# Building a binder for archaeal prefoldin subunit beta, mutation by mutation

The target is prefoldin subunit beta from Archaea (the sequence may be one domain of it), and the binder is an 89-residue miniprotein.

Target sequence: MVDLNLGPYVQDQMKQAETLQKQLETLLAQQYQYEVKSREDKKTLEYLNKSNNDDEIYRGVGTILVKVKDVESFKKEIEEDVEISEMRLKSIKEQVNQLNAKLKTITDEINKLYQKGNVKN

Starting binder sequence: SKEELKKAIEELEYQVEFAENVLEEVKENKKKGKNPYKEIKKLLKIMQNYIKAQGLVSILPKDELGEIYVKLFKKLSKYISEILKEASS

This is the structural model for those sequences.
Amino acid sequence: MVDLNLGPYVQDQMKQAETLQKQLETLLAQQYQYEVKSREDKKTLEYLNKSNNDDEIYRGVGTILVKVKDVESFKKEIEEDVEISEMRLKSIKEQVNQLNAKLKTITDEINKLYQKGNVKN
Amino acid sequence: SKEELKKAIEELEYQVEFAENVLEEVKENKKKGKNPYKEIKKLLKIMQNYIKAQGLVSILPKDELGEIYVKLFKKLSKYISEILKEASS
């Protein structure tokens, strides 16, 4: 049996969890933004692939709409944006997985301490 | 599906309300000089549910329901951060 004062240890673990959770919040917000952008770009590509040469296509530039003169160049631009977004999503999801694993480790550790009765109410 | 997202929103609303109550309990116990061990146990369950709720973020639609879910998820994240801050100070 280990005779330790676990109050400060639990507080330190909670401080680490706070740091990790704040990092998670930032990453998950970025993940959502890239998920939305990728899905929107993919929908745009679907429409462009269905369009014909007679269709007039406009894109937003700030507060104005500008006619797209070169649809194939526009398609390639969107395809590149999707590739970048998907690459960044892969990196973000890996980081989220790592932070979730660290948080799970911390919560499991605290839970074990409560089960042993080593942390006083 | 749309029905599954609506149910997920209801569950997340409950978790946000629960986390808000836990934050208030931690603050009250801190003012009274009491140790918030019971509130910490509740926080651990909230964090488990938070980790599970992350799974929907990657598949949320860009519509009214998806935006509601994201808003609630951010609110839950904020309450968790505040509880952790109060419990660690």
């Amino acid at each position: 049996m280990v005779d330790l004062n676990l109050g400060p240890y639990v507080q330190d673990q909670m401080k680490q969890a706070e740091t990790l959770q704040k990092q998670l919040e930032t990453l998950l917000a970025q993940q959502y933004q890239y998920e939305v952008k990728s899905r929107e770009d993919k929908k745009t590509l679907e429409y462009l692939n269905k369009s014909n040469n007679d269709d007039e296509i406009y894109r937003g530039v700030g507060t104005i709409l500008v006619k797209v003169k070169d649809v194939e160049s526009f398609k390639k631009e969107i395809e590149e944006d999707v590739e970048i977004s998907e690459m960044r999503l892969k990196s973000i999801k890996e980081q989220v997985n790592q932070l979730n694993a660290k948080l799970k480790t911390i919560t499991d550790e605290i839970n074990k301490l409560y089960q042993k009765g080593n942390v006083k109410n | 599906s749309k029905e599954e997202l609506k149910k997920a929103i209801e569950e997340l609303e409950y978790q946000v309300e629960f986390a808000e109550n836990v934050l208030e309990e931690v603050k009250e116990n801190k003012k009274k000089g009491k140790n918030p061990y019971k509130e910490i146990k509740k926080l651990l369950k909230i964090m488990q549910n938070y980790i599970k709720a992350q799974g929907l973020v990657s598949i949320l639609p860009k519509d009214e329901l998806g935006e509601i879910y994201v808003k609630l998820f951010k609110k839950l994240s904020k309450y968790i951060s505040e509880i952790l801050k109060e419990a660690s100070s």

Everything below is computed, the structures and the verdicts alike: a model's estimate decides whether a mutant counts as better or worse, and nothing has been measured in an assay.

## The chain end and the loop before helix 3

The S to Y at position 89 mutant is predicted to be a weaker binder than the starting design. S89 is the binder's last residue and only grazes the target's Q11. With tyrosine there, the model can't place the complex reliably, so there are no new contacts to read. Probably a big aromatic ring has little to gain at this exposed end. The starting design stays the best so far.

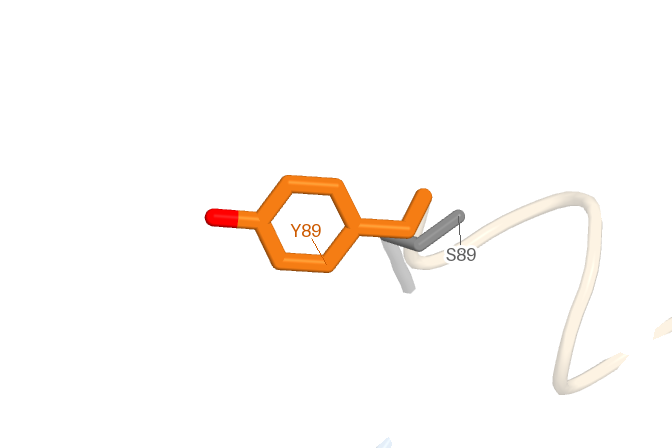
S89Y in close-up, with the old side chain in gray, the new one in orange and target residues in blue; no target residue is close enough to be drawn. In every panel, a dashed line is a polar contact in that particular model; the text follows the consensus of the predictions, so the two can differ.

When K to R at position 62 is introduced into the starting design, predicted binding holds about steady. K62 sits in the loop before helix 3, where it touches the target's V36 and E40 and forms a salt bridge with E40. R62 keeps the salt bridge and the V36 contact. Both side chains are positively charged, which likely explains the tie. The starting design is kept.

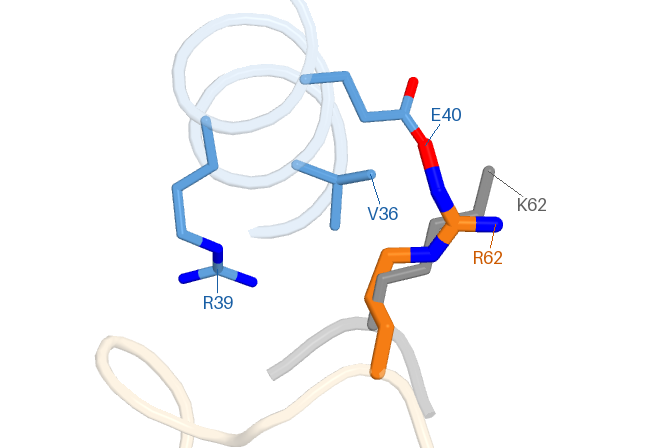
K62R in close-up, with target residues V36, R39 and E40.

## The hydrophobic face of helix 2

Once L to R at position 43 is adopted, the binder is expected to hold the target far more loosely. L43 is on helix 2, close to the target's M14 but making only slight contact. The model has no trustworthy placement for the mutant. A plausible reason is that a charged side chain is a poor neighbor for greasy M14. The starting design still leads.

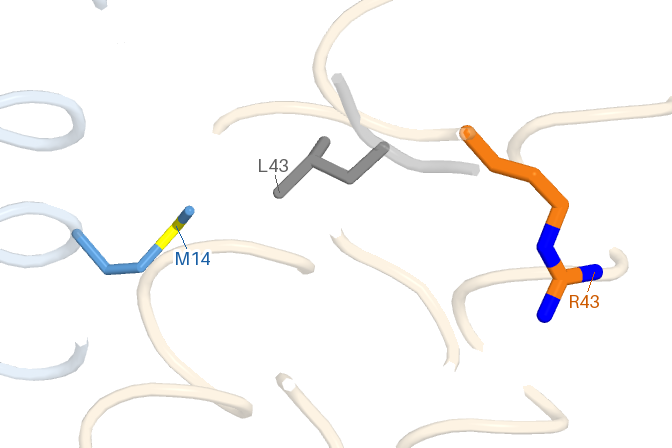
L43R in close-up, laid onto the earlier design's pose, with target residue M14.

With I to F at position 40 and S to A at position 58 in place, the binder is predicted to fall far short of the starting design. I40 (helix 2) packs against the target's M14 and Y114, while S58 (loop) lightly touches Q31, E35 and R39. The mutant's complex isn't modelled with confidence, so its contacts can't say which mutation hurts. Phenylalanine may be too bulky for the isoleucine's spot. Neither change is kept.

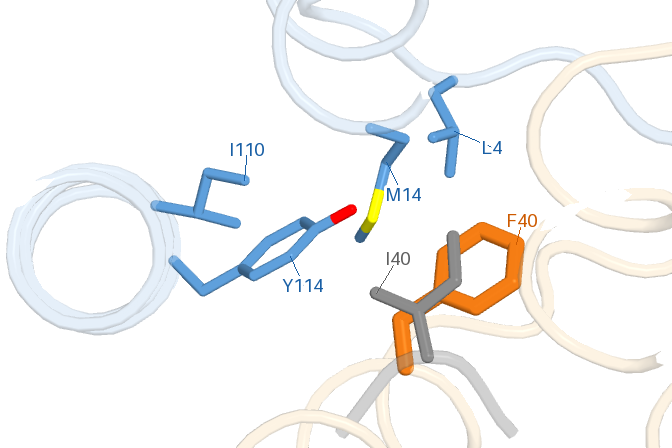
I40F in close-up, with target residues L4, M14, I110 and Y114.

The mutant with L to Q at position 44 and G to P at position 66 is predicted to be a much weaker binder than the starting design. L44 (helix 2) packs on the target's T107 and I110; G66, on helix 3, just brushes Y32. Again no reliable placement emerges. Two suspects are plausible: a polar side chain replaces a greasy one at 44, and proline can disturb a helix at 66. The starting design carries on.

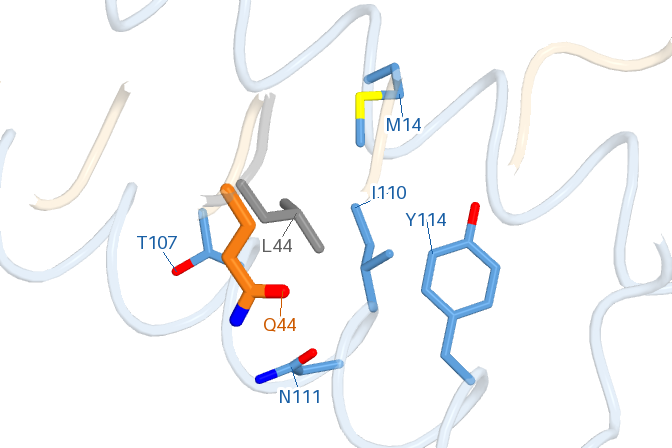
L44Q in close-up, laid onto the earlier design's pose, with target residues M14, T107, I110, N111 and Y114.

When K to E at position 38, L to H at 44, L to Q at 60 and S to L at 89 go in together, predicted binding declines sharply. K38 has no steady target contact and S89 has only a faint one to Q11, but L44 packs on T107 and I110, and L60 packs on Y32 while its backbone hydrogen-bonds to R39. The mutant's own interface is too uncertain to interpret. Swapping two buried-type leucines for polar side chains is the likeliest problem, though four changes at once prove nothing about any one. All four are dropped.

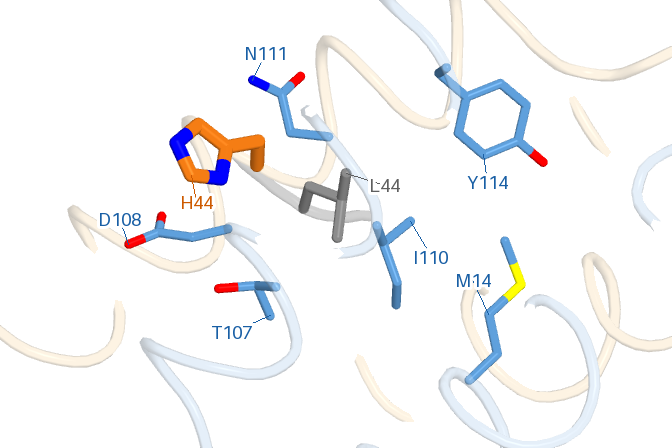
L44H in close-up, with target residues M14, T107, D108, I110, N111 and Y114.

## The end of helix 3 and the loop before helix 2

Once G to E at position 55 and S to A at position 88 are adopted, the binder is predicted to hold the target more tightly. E55 (helix 2), like the glycine before it, has no steady target contact. A88 (helix 3) keeps the serine's contacts with M14 and K15. Nearby, S81 trades a hydrogen bond to Q21 for one to E25, and L84 swaps M14 for Q21. These contacts don't explain the gain, though glutamate generally suits a helix better than glycine. Both mutations carry forward, and this is the new best design so far.

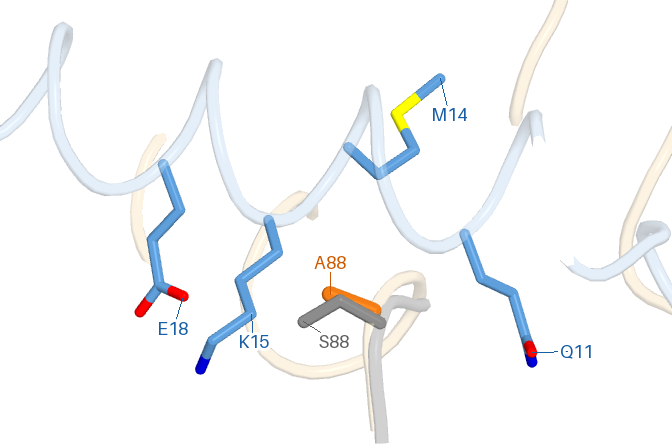
S88A in close-up, with target residues Q11, M14, K15 and E18.

With K to L at position 34 and K to E at position 41 in place, the binder is expected to underperform the best design so far. K34, in the loop before helix 2, has no steady contact before or after. K41 (helix 2) lightly touches Y114, and E41 loses even that. S77 gains hydrogen bonds to Q21 and E25, yet the prediction still drops. The contacts leave the cause open, and neither mutation is kept.

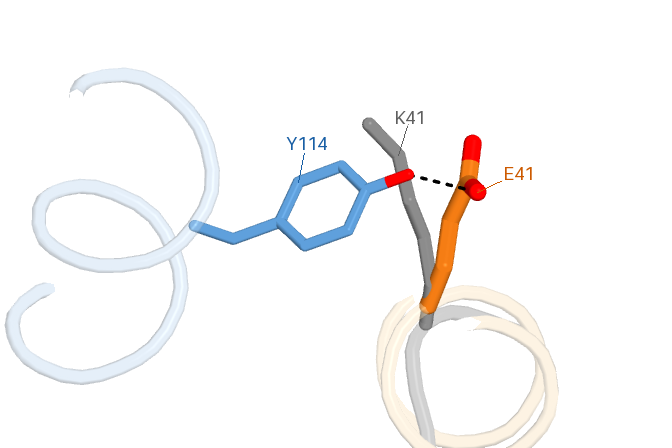
K41E in close-up, with target residue Y114.

The mutant with K to L's neighbor swaps, namely K to Y at position 34, N to Q at 35, P to T at 36 and Y to L at 37, is predicted to be a far weaker binder than the best design so far. Beforehand, N35 packs on the target's D3 and Y37 on Y114, while K34 and P36 have no steady contact. Afterward the model is unsure where the binder sits. Losing the aromatic ring at 37 may matter, but the changes can't be separated. The earlier design stays.

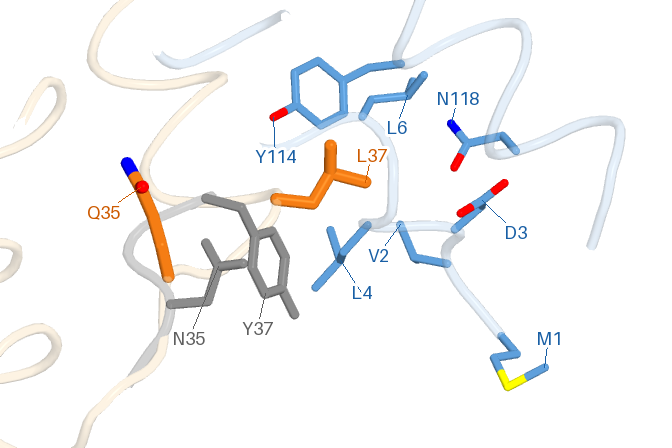
Y37L and N35Q in close-up, with target residues M1, V2, D3, L4, L6, Y114 and N118.

## Along helix 2, with its neighbors

When Q to W at position 54 is introduced, predicted binding declines sharply. Q54 (helix 2) packs on the target's L28 and hydrogen-bonds to N100. W54 touches more, reaching L24, L28, V96 and N100, but the hydrogen bond is gone and the whole binder shifts. L60 loses its backbone hydrogen bond to R39, and K62 loses its packing on V36 and E40. The likely lesson is that tryptophan's bulk costs more elsewhere than it earns locally. Q54 stays.

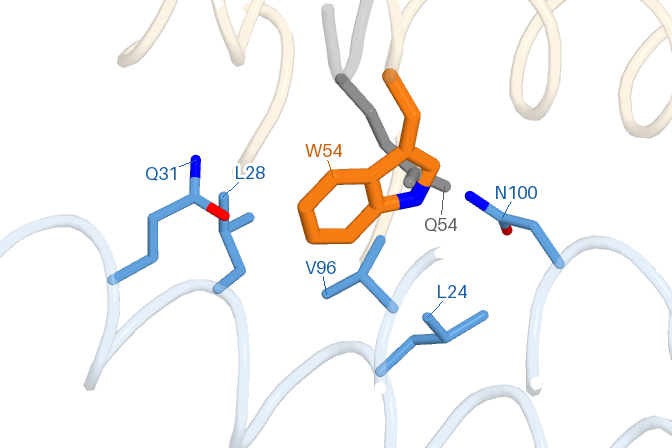
Q54W in close-up, with target residues L24, L28, Q31, V96 and N100.

Once L to M at position 44, S to A at 77, K to M at 78 and K to I at 85 are adopted, the binder is predicted to bind far more loosely. L44 packs on T107, I110 and N111. On helix 3, S77 packs on E25, K78 lightly touches E25, and K85 packs on E18. The mutant has no dependable pose. Removing two positive charges beside target glutamates is a reasonable suspect, but not an isolated one. None of these is kept.

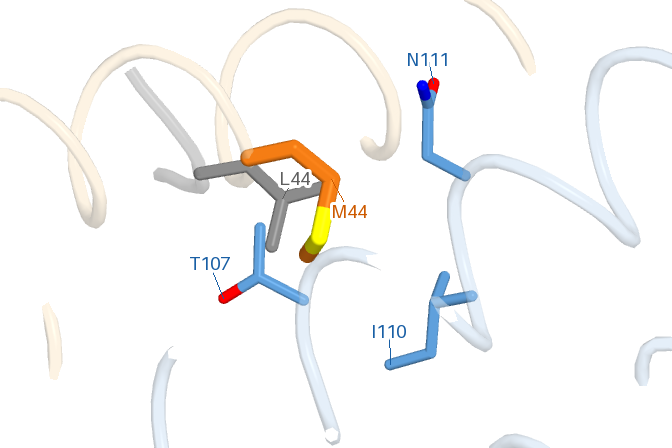
L44M in close-up, with target residues T107, I110 and N111.

With G to I at position 33 and S to Y at position 89 in place, the binder is expected to do worse than the best design so far. G33 (loop) has no steady contact, and neither does I33. This time Y89 is placed, and it packs on K15 where S89 only grazed Q11. Meanwhile I40 loses its contact with M14, which may offset that gain. The previous design remains the reference.

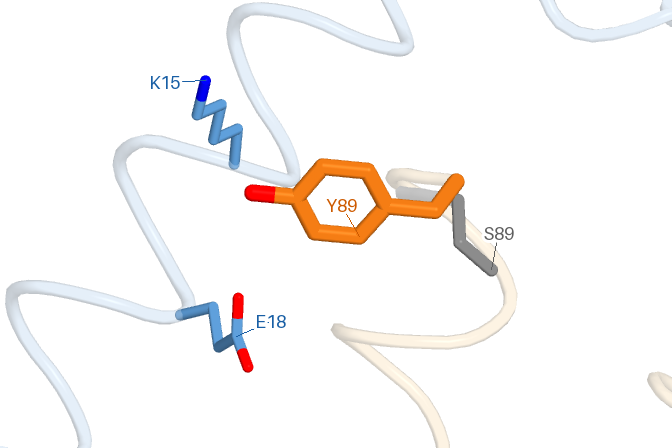
S89Y in close-up, with target residues K15 and E18.

The mutant with K to F at position 38, I to M at 40, Y to F at 50 and P to V at 61 is predicted to be a much weaker binder than the best design so far. K38 has no steady contact, I40 packs on M14, Y50 packs on and hydrogen-bonds to Q21, and P61 (loop) brushes R39. The mutant can't be placed with confidence. Y50F removes the hydroxyl group, a possible cause, but it has three companions here. All four are discarded.

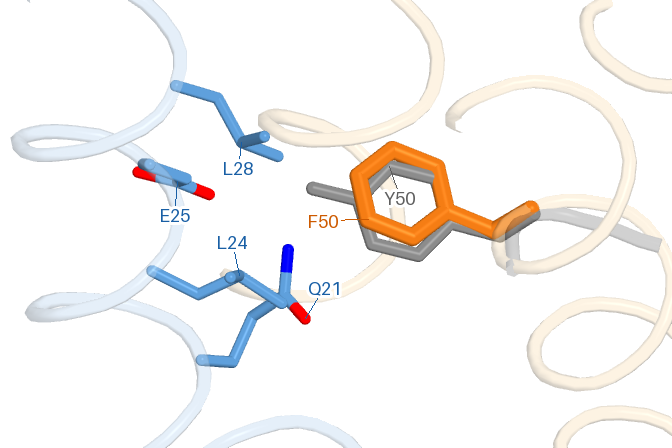
Y50F in close-up, laid onto the earlier design's pose, with target residues Q21, L24, E25 and L28.

## Where helix 3 meets the target

When L to F at position 84 is introduced, predicted binding improves by a large margin. L84 (helix 3) packs on the target's A17, E18 and Q21. F84 keeps all three and adds M14 and L103. Around it, N35 and P36 now reach Y114, while S81 loses its hydrogen bond to E25. Since this is a single mutation, the gain is its own, and the larger aromatic side chain probably fills space the leucine left open. F84 carries forward in the new best design so far.

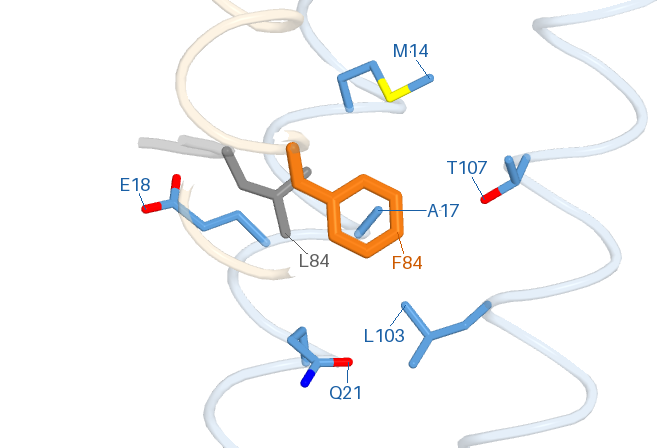
L84F in close-up, with target residues M14, A17, E18, Q21, L103 and T107.

Once Y to H at position 37 and A to Y at position 88 are adopted, the binder is predicted to hold the target far more loosely. Y37 packs on N111 and Q115, with a backbone hydrogen bond to N111; A88 packs on M14 and K15. The mutant's contacts are too uncertain to read. Tyrosine may be too large for the small alanine's place, but the pair doesn't settle it. Both are dropped.

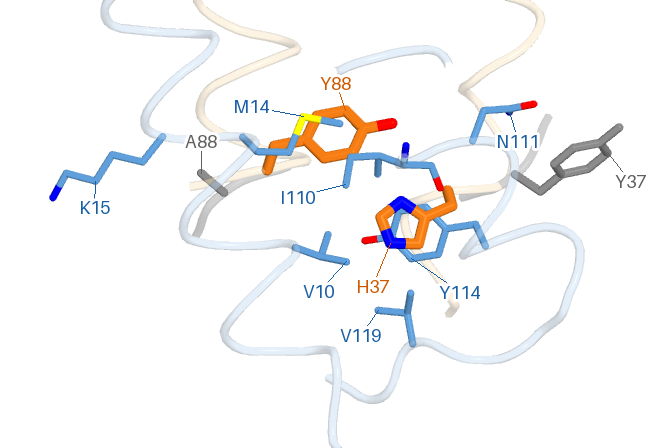
Y37H and A88Y in close-up, laid onto the earlier design's pose, with target residues V10, M14, K15, I110, N111, Y114 and V119.

## Position 50 and its surroundings

With Y to F at position 50 in place, the binder is predicted to fall far behind the best design so far. Y50 (helix 2) packs on the target's Q21 and hydrogen-bonds to it. F50 lacks the hydroxyl group, and the model no longer gives a reliable pose. Losing that polar partner for Q21 is the natural suspect in this background. Y50 is kept.

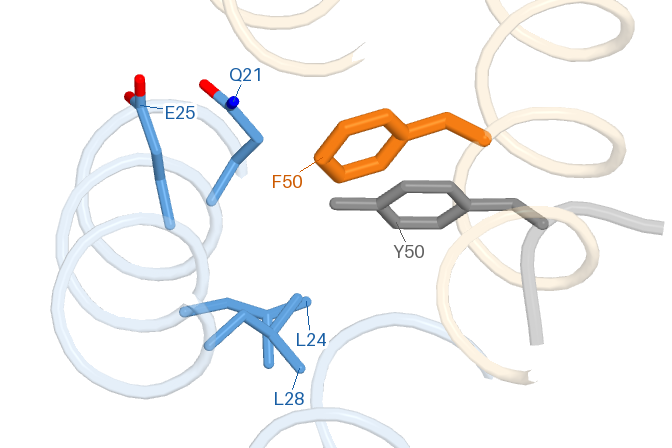
Y50F in close-up, with target residues Q21, L24, E25 and L28.

The mutant with Y to H at position 37, Y to F at 50, V to I at 57 and S to A at 81 is predicted to be a stronger binder than the best design so far. H37 hydrogen-bonds to N111 and packs on Y114 and Q115. F50 gives up Q21 and packs on L28 instead. I57 (helix 2) touches Q31 as well as Y32, and A81 (helix 3) packs on Q21 and K22. S77 now hydrogen-bonds to Q21, perhaps making up for the bond Y50 gave. Y50F alone fared badly in this same background, so its companions must matter, but which ones is unknown. All four carry forward.

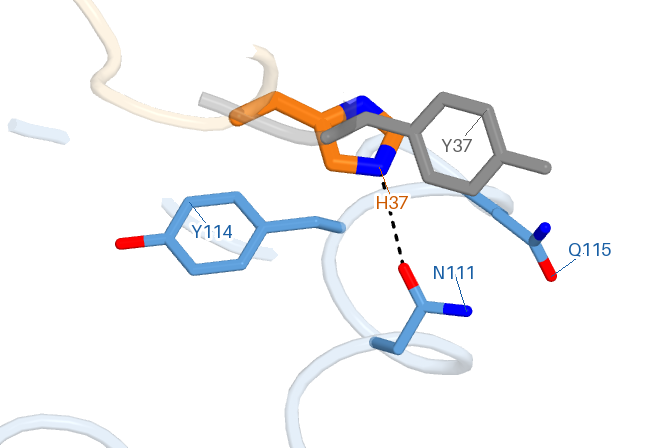
Y37H in close-up, with target residues N111, Y114 and Q115.

## The loops and position 47

When N to S at position 35 and S to K at position 58 are introduced, predicted binding holds about steady. N35 packs on Y114, a contact S35 loses. K58 keeps the serine's packing on E35 and its backbone hydrogen bond to R39. Perhaps the N35 contact is worth little, or lysine's positive charge near E35 compensates. The best design so far is unchanged.

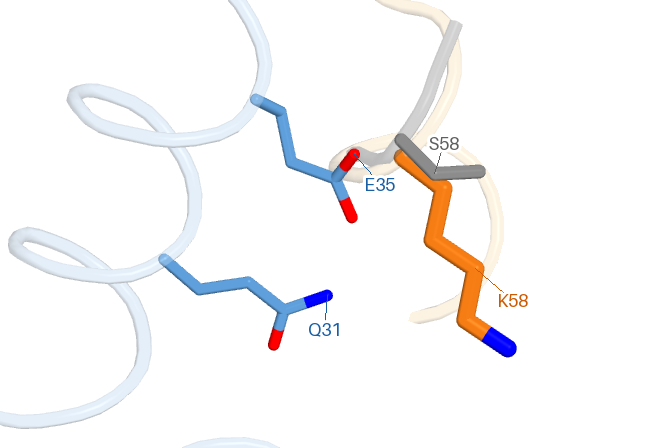
S58K in close-up, with target residues Q31 and E35.

Once M to Q at position 47 and S to N at position 58 are adopted, the binder is expected to hold the target about as before. M47 (helix 2) packs on L103 and T107. Q47 still packs on T107, and its side chain hydrogen-bonds to T107 and to the backbone of L103. N58 keeps the contacts of S58. New polar bonds probably stand in for lost greasy packing. Neither mutation is carried forward.

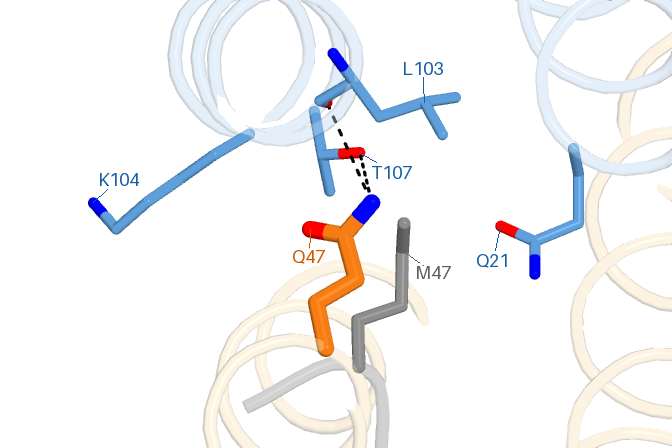
M47Q in close-up, with target residues Q21, L103, K104 and T107.

## The best design overall

The best design is therefore the one carrying Y37H, Y50F, G55E, V57I, S81A, L84F and S88A, predicted to bind far better than the starting design.

Final binder sequence: SKEELKKAIEELEYQVEFAENVLEEVKENKKKGKNPHKEIKKLLKIMQNFIKAQELISILPKDELGEIYVKLFKKLSKYIAEIFKEAAS

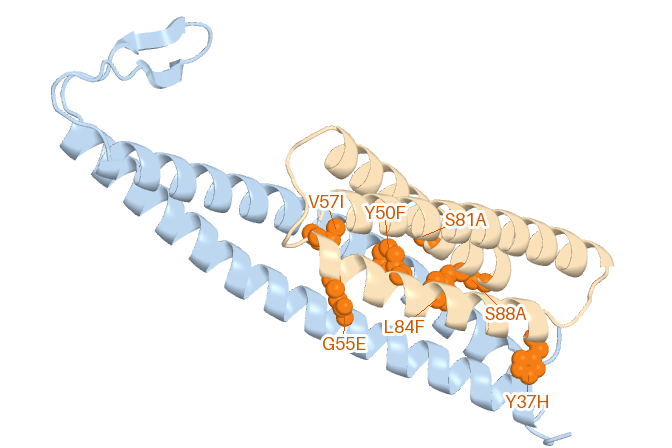
The whole final complex, with the target in pale blue, the binder in pale orange and the side chains that differ from the start as orange spheres.

## What this target wants from a binder

The predictions favor a greasy strip on helix 2 and helix 3 laid against the target's helices. Position 84 has the clearest evidence: phenylalanine beats leucine by itself, packing among M14, A17, E18 and T107 in the final model. Positions 40 and 44 hold isoleucine and leucine against M14, Y114, T107 and N111. Every replacement tried there did badly, though always in company. A positive charge at 43, near M14, is best avoided.

Some spots want polarity or charge. Glutamine at 54 pairs with N100, and tryptophan there is strongly disfavored. Position 62 wants a positive charge facing E40, and lysine or arginine will do. Position 47 appears to accept methionine or glutamine, and 58 serine, lysine or asparagine, although the alternatives were tried only in pairs.

Size matters near the end of helix 3: alanine sits well at 88 against M14 and K15, and tyrosine at 89 brings no predicted benefit. Positions 37 and 50 depend on context. Histidine and phenylalanine work there in the final combination, yet each also appears in mutants that fare far worse, so they are best tested together with their companions.